# Redesigning a minibinder against an FCP1 homology domain-containing protein

The target is an FCP1 homology domain-containing protein.

Target sequence: MKILIFTEGTIIIHQSALGCDREDVDKQVKNEDPSVHDFKNYIPVNNAPDKIKAWHDQGVQIIYLTSRKKQNEVRQIENVLKKHGFPSGKLLKREGKEKYKDVAEKIMPDIIIEDDCESIGGINEVTFTHISPKKRVKIKSIPIQEFDGIDHLPNSISKLKQYSTTG

Starting binder sequence: SMTFKEKYAKAFEKILEELAEKGLMSPEELEETRASYAKLSKLVDDDDRNSYALFLHLLRKRKARLEEEQKAQQ

All structures and effects on binding described here are computed predictions, and none has been checked by experiment.

## Round 1

K7E+D48S+A53S is inferior by the score to the starting design, which remains the incumbent. In helix 1, binder Lys7 lies against target Ile120 and forms a salt bridge with target Glu125. Glutamate reverses the charge and loses that bridge, a plausible cost. Binder Ser48 also drops the aspartate's hydrogen bond to target Ser67, although binder Ser53 gains one to target Glu146.

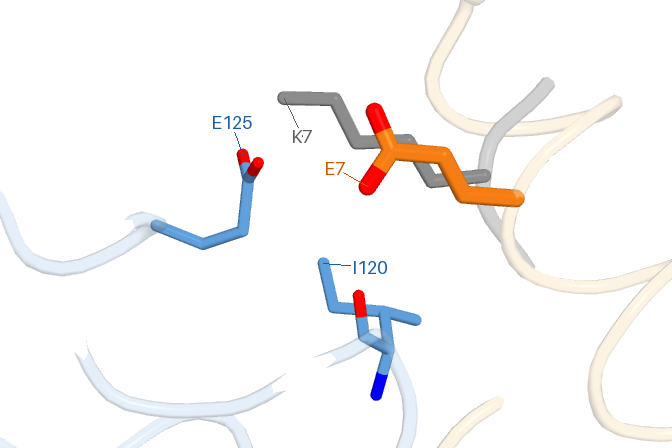
K7E beside target Ile120 and Glu125, with the old side chain in gray, the new one in orange and target residues in blue. In every panel, a dashed line is a polar contact in that particular model; some don't hold up in repeat predictions, and the text doesn't count them.

## Round 2

With L43R+L54W+L58M, the model rates the design less likely to bind. In helix 3, binder Trp54 reaches beyond the leucine's partner, target Ala17, to Gln28, Ser35, Val36 and Phe147. However, binder Met58 loses target Ser16, and binder Arg43 exchanges contact with target Asp33 for a backbone hydrogen bond to His37. A larger footprint at one position does not guarantee a better interface.

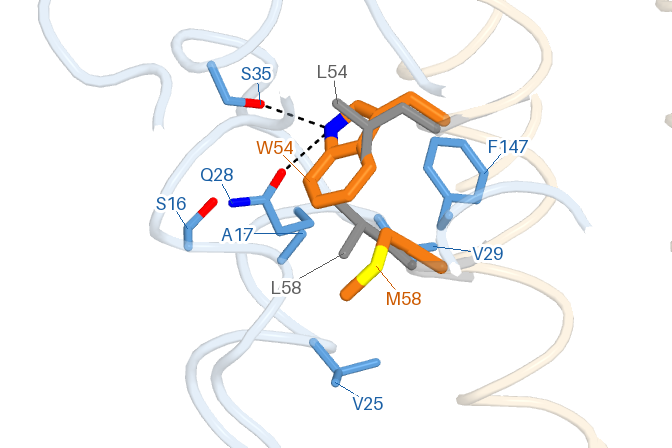
L54W and L58M among target Ser16, Ala17, Gln28, Ser35 and Phe147.

## Round 3

K7R+E32D proves far inferior by the score, although both substitutions conserve charge. Binder Arg7 keeps the lysine's contacts with target Ile120 and Glu125, and shortening binder Glu32 in helix 2 removes only a glancing contact with target Lys30. Some contacts shift elsewhere, but they do not clearly explain so large a drop.

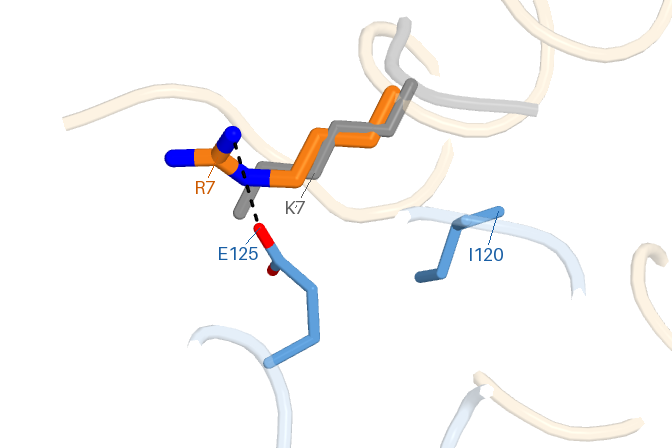
K7R next to target Ile120 and Glu125.

## Round 4

The pair F4L+R62Q leaves the design less likely to bind, by the model. Binder Phe4 in helix 1 rests on target Tyr100 and Ile120, which the smaller leucine only grazes. In helix 3, binder Gln62 removes a positive charge near target Lys30 but trades the salt bridge with target Asp26 for a hydrogen bond. Either substitution could be responsible.

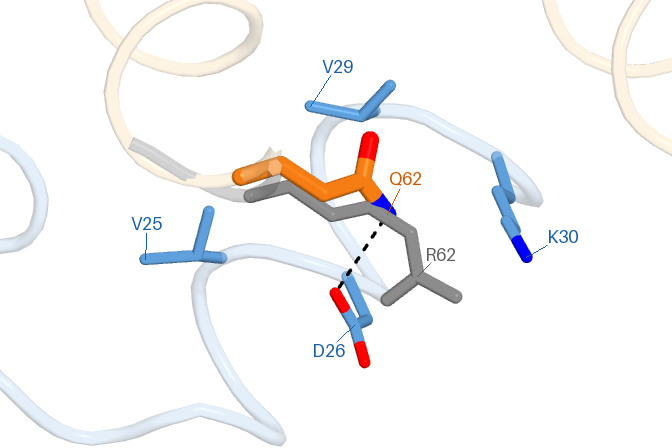
R62Q near target Val25, Asp26, Val29 and Lys30.

## Round 5

L58M+K61R+R62E, all in helix 3, scores about level with the incumbent and is not kept. Binder Met58 loses target Val25, and binder Arg61 lacks the lysine's hydrogen bond to the backbone of target Ala17. Binder Glu62 gives up both the bridge to target Asp26 and the repulsion from target Lys30, effects that may offset each other.

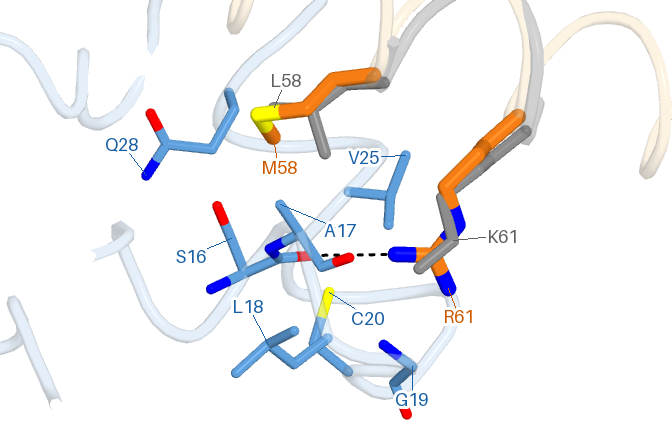
L58M and K61R with target Ser16, Ala17, Val25 and Gln28.

## Round 6

N50G+L56F+R62L is far superior by the score and becomes the incumbent. All three sit in helix 3. Binder Phe56 reaches target Ser119, whereas leucine had no lasting partner. Binder Leu62 gives up the bridge to target Asp26, but lies against target Arg22 and no longer puts a like charge near target Lys30. Binder Gly50 largely releases target Glu8. New packing and reduced repulsion may both help, though no single substitution can take the credit.

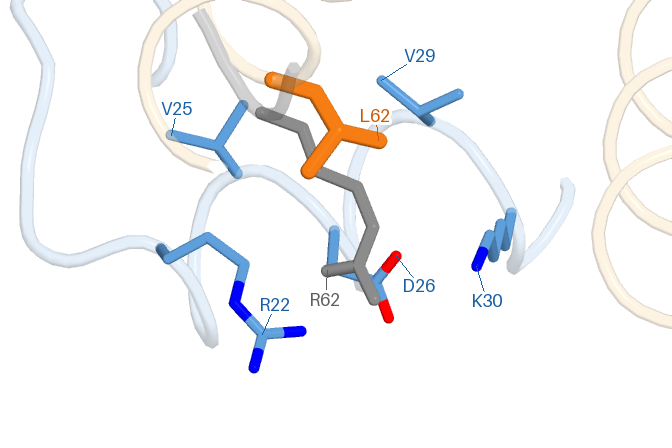
R62L among target Arg22, Val25, Asp26, Val29 and Lys30.

## Round 7

F4R+L43K makes binding far less likely, by the model. Binder Lys43 touches target His37 just as leucine does in the incumbent. Binder Arg4, however, leaves target Tyr100 and Ile120 for a hydrogen bond to the backbone of Glu125, and binder Lys7 also loses target Ile120. Taking the aromatic ring off this hydrophobic patch is the likelier cause.

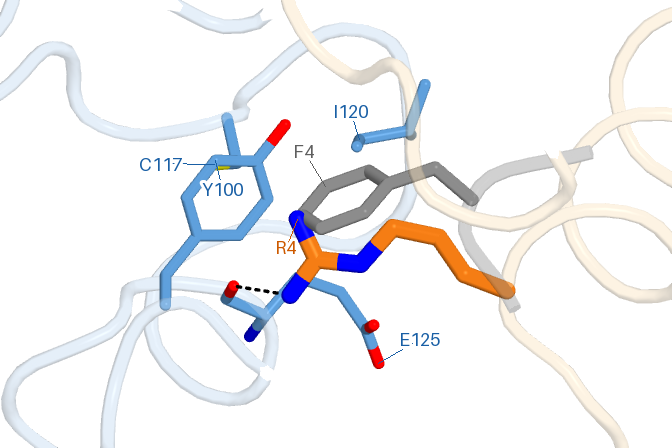
F4R beside target Tyr100, Ile120 and Glu125.

## Round 8

For K7Y+L58V+L66D, the result is far inferior by the score. The model cannot place this binder reliably, so its contacts are unknown. Tyrosine cannot reproduce binder Lys7's salt bridge to target Glu125, and valine is shorter and less suited to a helix than binder Leu58, which meets target Ala17 and Gln28. Binder Leu66 has no stable target contact to lose.

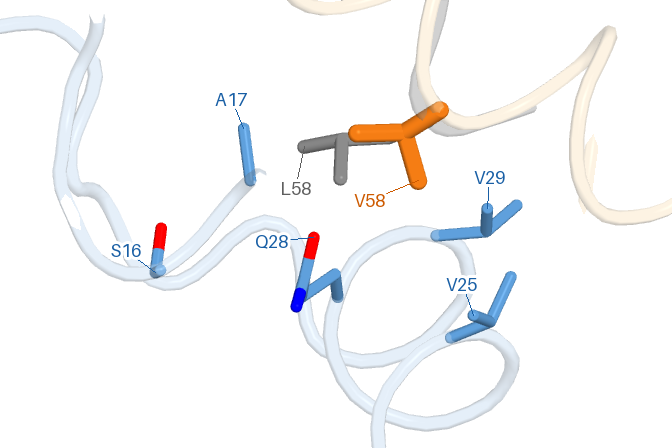
L58V with target Ser16, Ala17, Val25 and Gln28.

## Round 9

E29I+S36D+L62I is less likely to bind than the incumbent, according to the model. In helix 2, binder Ile29 only brushes target Arg22, while binder Asp36 brings a negative charge close to target Asp26, probably an unfavorable pairing. Binder Ile62 shifts from the leucine's partner, target Arg22, to Cys20, Asp21 and Val25.

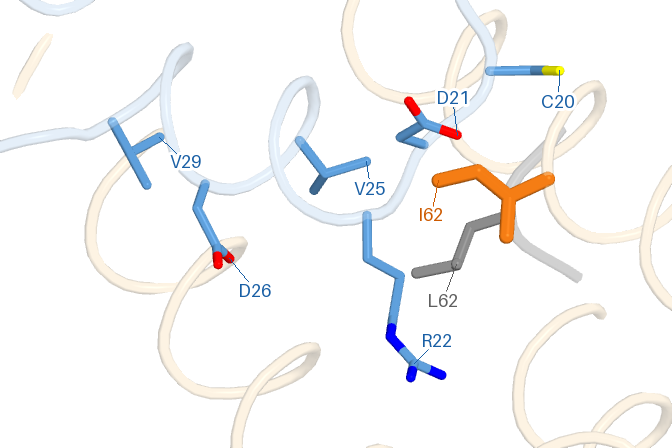
L62I near target Cys20, Asp21, Arg22 and Val25.

## Round 10

L43K+H57F+L58K comes out superior by the score, and all three are carried forward. Binder Lys58 keeps the leucine's contacts with target Ala17 and Gln28, and adds hydrogen bonds to Ser16 and Gln28 and a salt bridge to Asp33. A long aliphatic chain with a charged tip seems well matched to this partly polar site.

Binder Phe57 adds target Ala17 to the histidine's contact with Phe147, and binder Lys43 meets target Val36 and makes a backbone hydrogen bond to His37. L43K also appears in round 7, which strengthens the suspicion that F4R causes that decline.

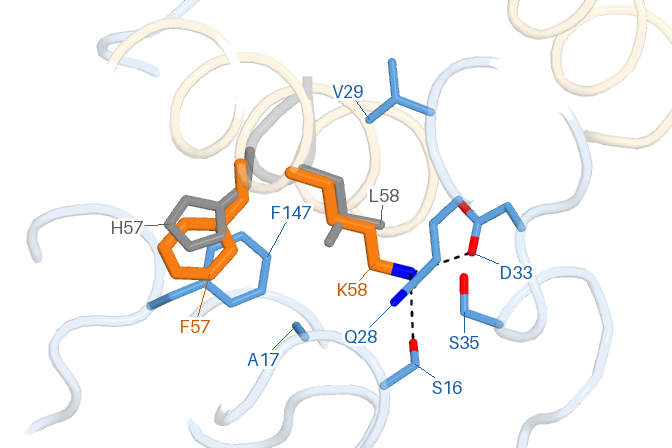
L58K and H57F among target Ser16, Ala17, Gln28, Asp33 and Phe147.

## Round 11

After D48T+F56A, the model finds binding far less likely. The binder's loop residue Asp48 pairs with target Arg68, a salt bridge that neutral threonine cannot make, and binder Ala56 no longer reaches target Ser119. The disturbance seems to spread: binder Asp45 loses its bridge to target Arg94, and binder Asp47 and Arg49 lose backbone hydrogen bonds to target Tyr100.

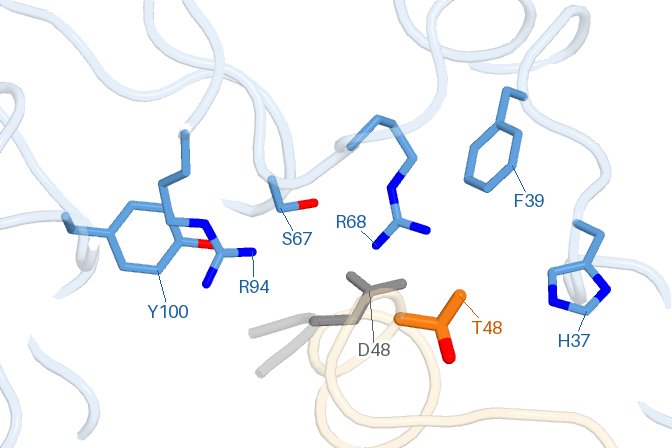
D48T beside target His37, Ser67, Arg68, Arg94 and Tyr100.

## Round 12

The combination F4E+S51G+F56L is far inferior by the score. Binder Glu4 abandons target Tyr100 and Ile120, binder Gly51 lacks the hydroxyl that bonds to target Arg68, and binder Leu56 only skims target Ser119. Each substitution weakens or removes an interaction, so their shares cannot be separated.

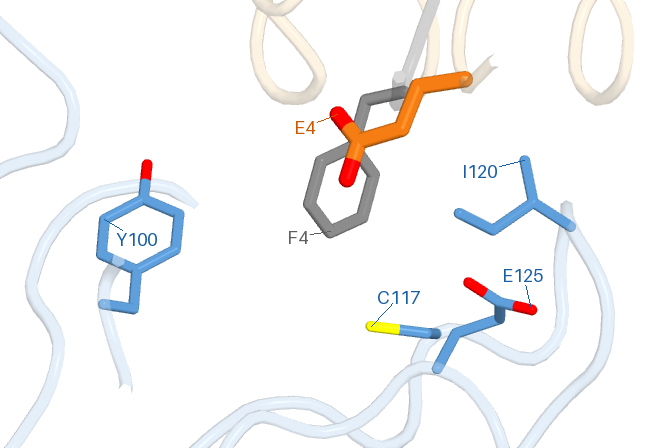
F4E with target Tyr100, Ile120 and Glu125.

## Round 13

K58R+L62V+L66I gives a design far less likely to bind, by the model. Binder Arg58 keeps the lysine's polar partners and adds target Ser35, but moves from target Ala17 to Val25. Binder Phe57 loses target Ala17 too. Binder Val62 trades target Asp26 for Val25, and binder Ile66 loses a faint contact with target Arg22. These modest shifts hardly explain the size of the drop; two new β-branched residues may also destabilize helix 3.

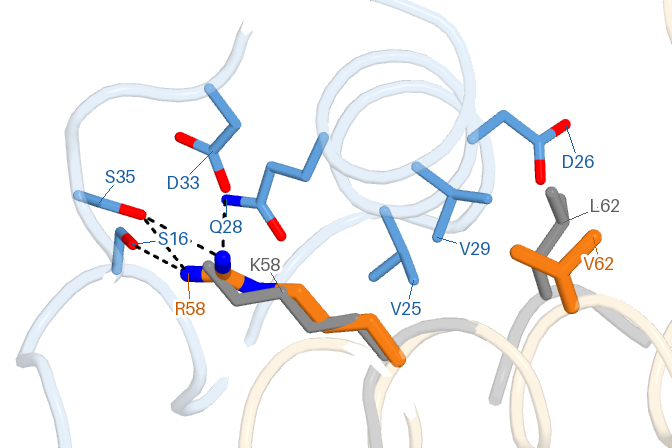
K58R and L62V near target Ser16, Val25, Gln28, Val29 and Asp33.

## Round 14

With K39R+F57Y, the score is essentially unchanged and the incumbent stays. In helix 2, binder Arg39 hydrogen-bonds to the backbone of target Asn31, whereas lysine only grazes target Glu32. Binder Tyr57 keeps target Ala17 and Phe147 and adds Ile13. The extra contacts bring no clear predicted benefit.

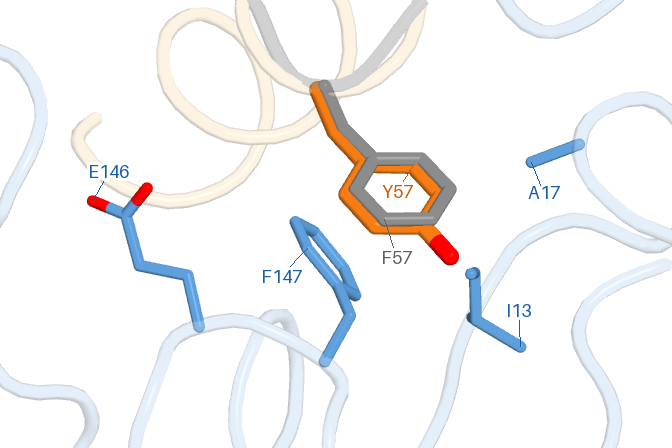
F57Y among target Ile13, Ala17, Glu146 and Phe147.

## Round 15

E32D+A53Y+K58E ranks far inferior by the score. No dependable bound arrangement emerges, so any explanation rests on the incumbent. Binder Glu58 would face target Asp33 with a like charge in place of a salt bridge. Tyrosine might crowd the spot where binder Ala53 meets target Phe147, and shortening binder Glu32 could cost its contact with target Lys30.

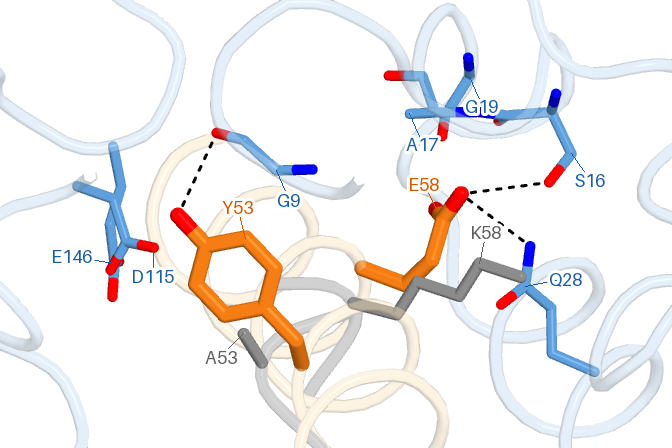
K58E and A53Y with target Ser16, Ala17, Gln28, Asp115 and Glu146.

## Round 16

K39R+R65A is more likely to bind, by the model, and replaces the incumbent. Binder Arg39 again bonds to the backbone of target Asn31. Late in helix 3, binder Ala65 gives up a hydrogen bond to the backbone of target Cys20 but still touches target Arg22, which binder Leu62 and Leu66 now also pack against. Since K39R brings no gain alongside F57Y, removing a bulky positive residue beside target Arg22 may be what matters, though R65A is not tested alone.

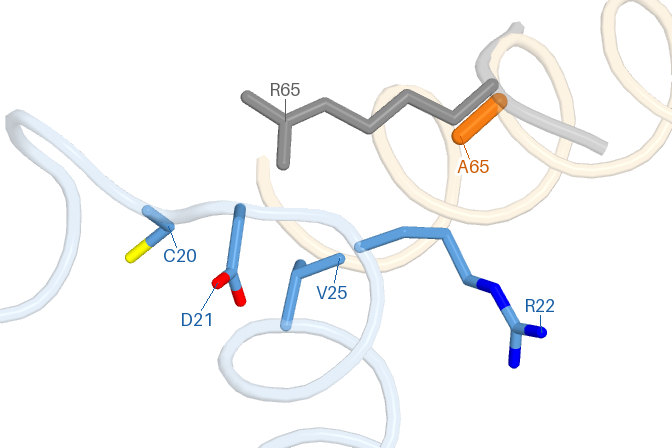
R65A beside target Cys20, Asp21, Arg22 and Val25.

## Round 17

S36A+R39K+K58R is inferior to the incumbent by the score. Helix 2 loses hydrogen bonds to the target backbone, from binder Ser36 to target Val29 and from binder Arg39 to target Asn31. Binder Arg58 preserves the lysine's polar contacts but, as in round 13, comes away from target Ala17. Any of these losses could contribute.

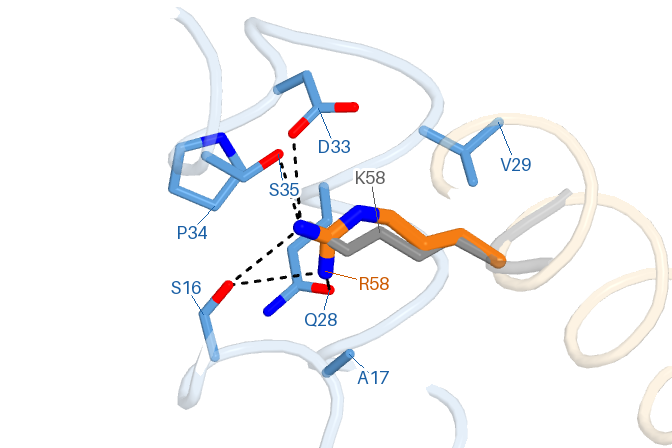
K58R among target Ser16, Ala17, Gln28, Asp33, Pro34 and Ser35.

## Round 18

F56I+K61F+L62F makes the design less likely to bind, by the model. Binder Ile56 scarcely reaches target Ser119, and binder Phe61 swaps a hydrogen bond to the backbone of target Ala17 for contact with Val25. Binder Phe62 keeps target Arg22, Asp26 and Val29 while trading Val25 for Lys30. The new rings apparently do not make up for what is lost.

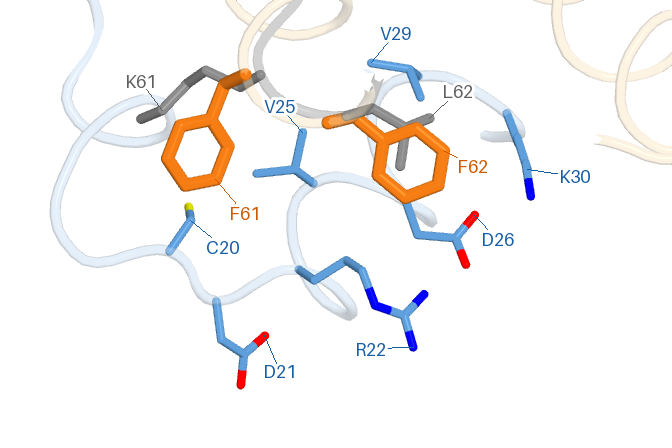
L62F and K61F near target Arg22, Val25, Asp26, Val29 and Lys30.

## The final design

The best design is the incumbent from round 16: SMTFKEKYAKAFEKILEELAEKGLMSPEELEETRASYARLSKKVDDDDRGSYALFFFKLRKLKAALEEEQKAQQ

It carries K39R+L43K+N50G+L56F+H57F+L58K+R62L+R65A, is far superior to the starting design by the score, and has a confidently predicted interface.

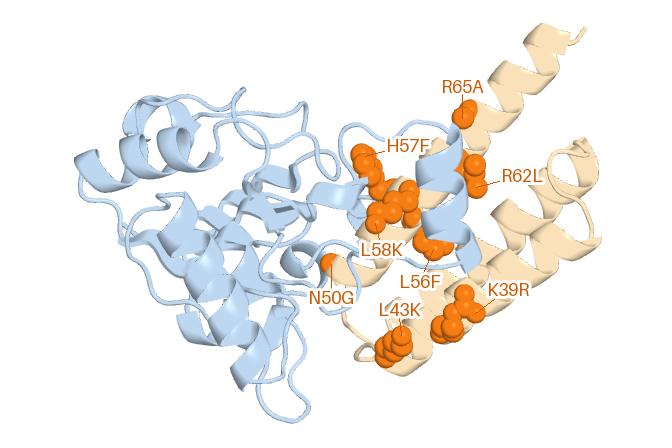
The whole final complex, with the target in pale blue, the binder in pale orange and side chains that differ from the start as orange spheres.

## What this target wants from a binder

The predictions favor keeping a charged center. Binder Asp45, Asp47 and Asp48 pair with target Arg94, Lys99 and Arg68, respectively, while binder Arg49 bridges to target Glu114 and Asp115. Of these binder residues only Asp48 is varied, so the case for the others rests on modeled contacts. In helix 1, the favored residues are an aromatic Phe4 against target Tyr100 and Ile120, and Lys7 opposite target Glu125. In helix 2, binder Ser36, Arg39 and Lys43 supply hydrogen bonds.

Along binder helix 3, the model prefers small residues at 50, 53 and 65, phenylalanine at 56, and phenylalanine or tyrosine at 57. Lysine at 58 combines packing with hydrogen bonds and a salt bridge to target Asp33. Leucine at 62 covers target Arg22, Val25, Asp26 and Val29 without adding charge.

The predictions argue against removing the rings at binder positions 4 and 56, placing acidic residues against target Asp33 or Glu125, and introducing β-branched residues into helix 3. Even arginine for lysine at binder position 7 or 58 appears only in inferior designs. Because every round combines substitutions, these preferences are inferences from recurring patterns and modeled contacts.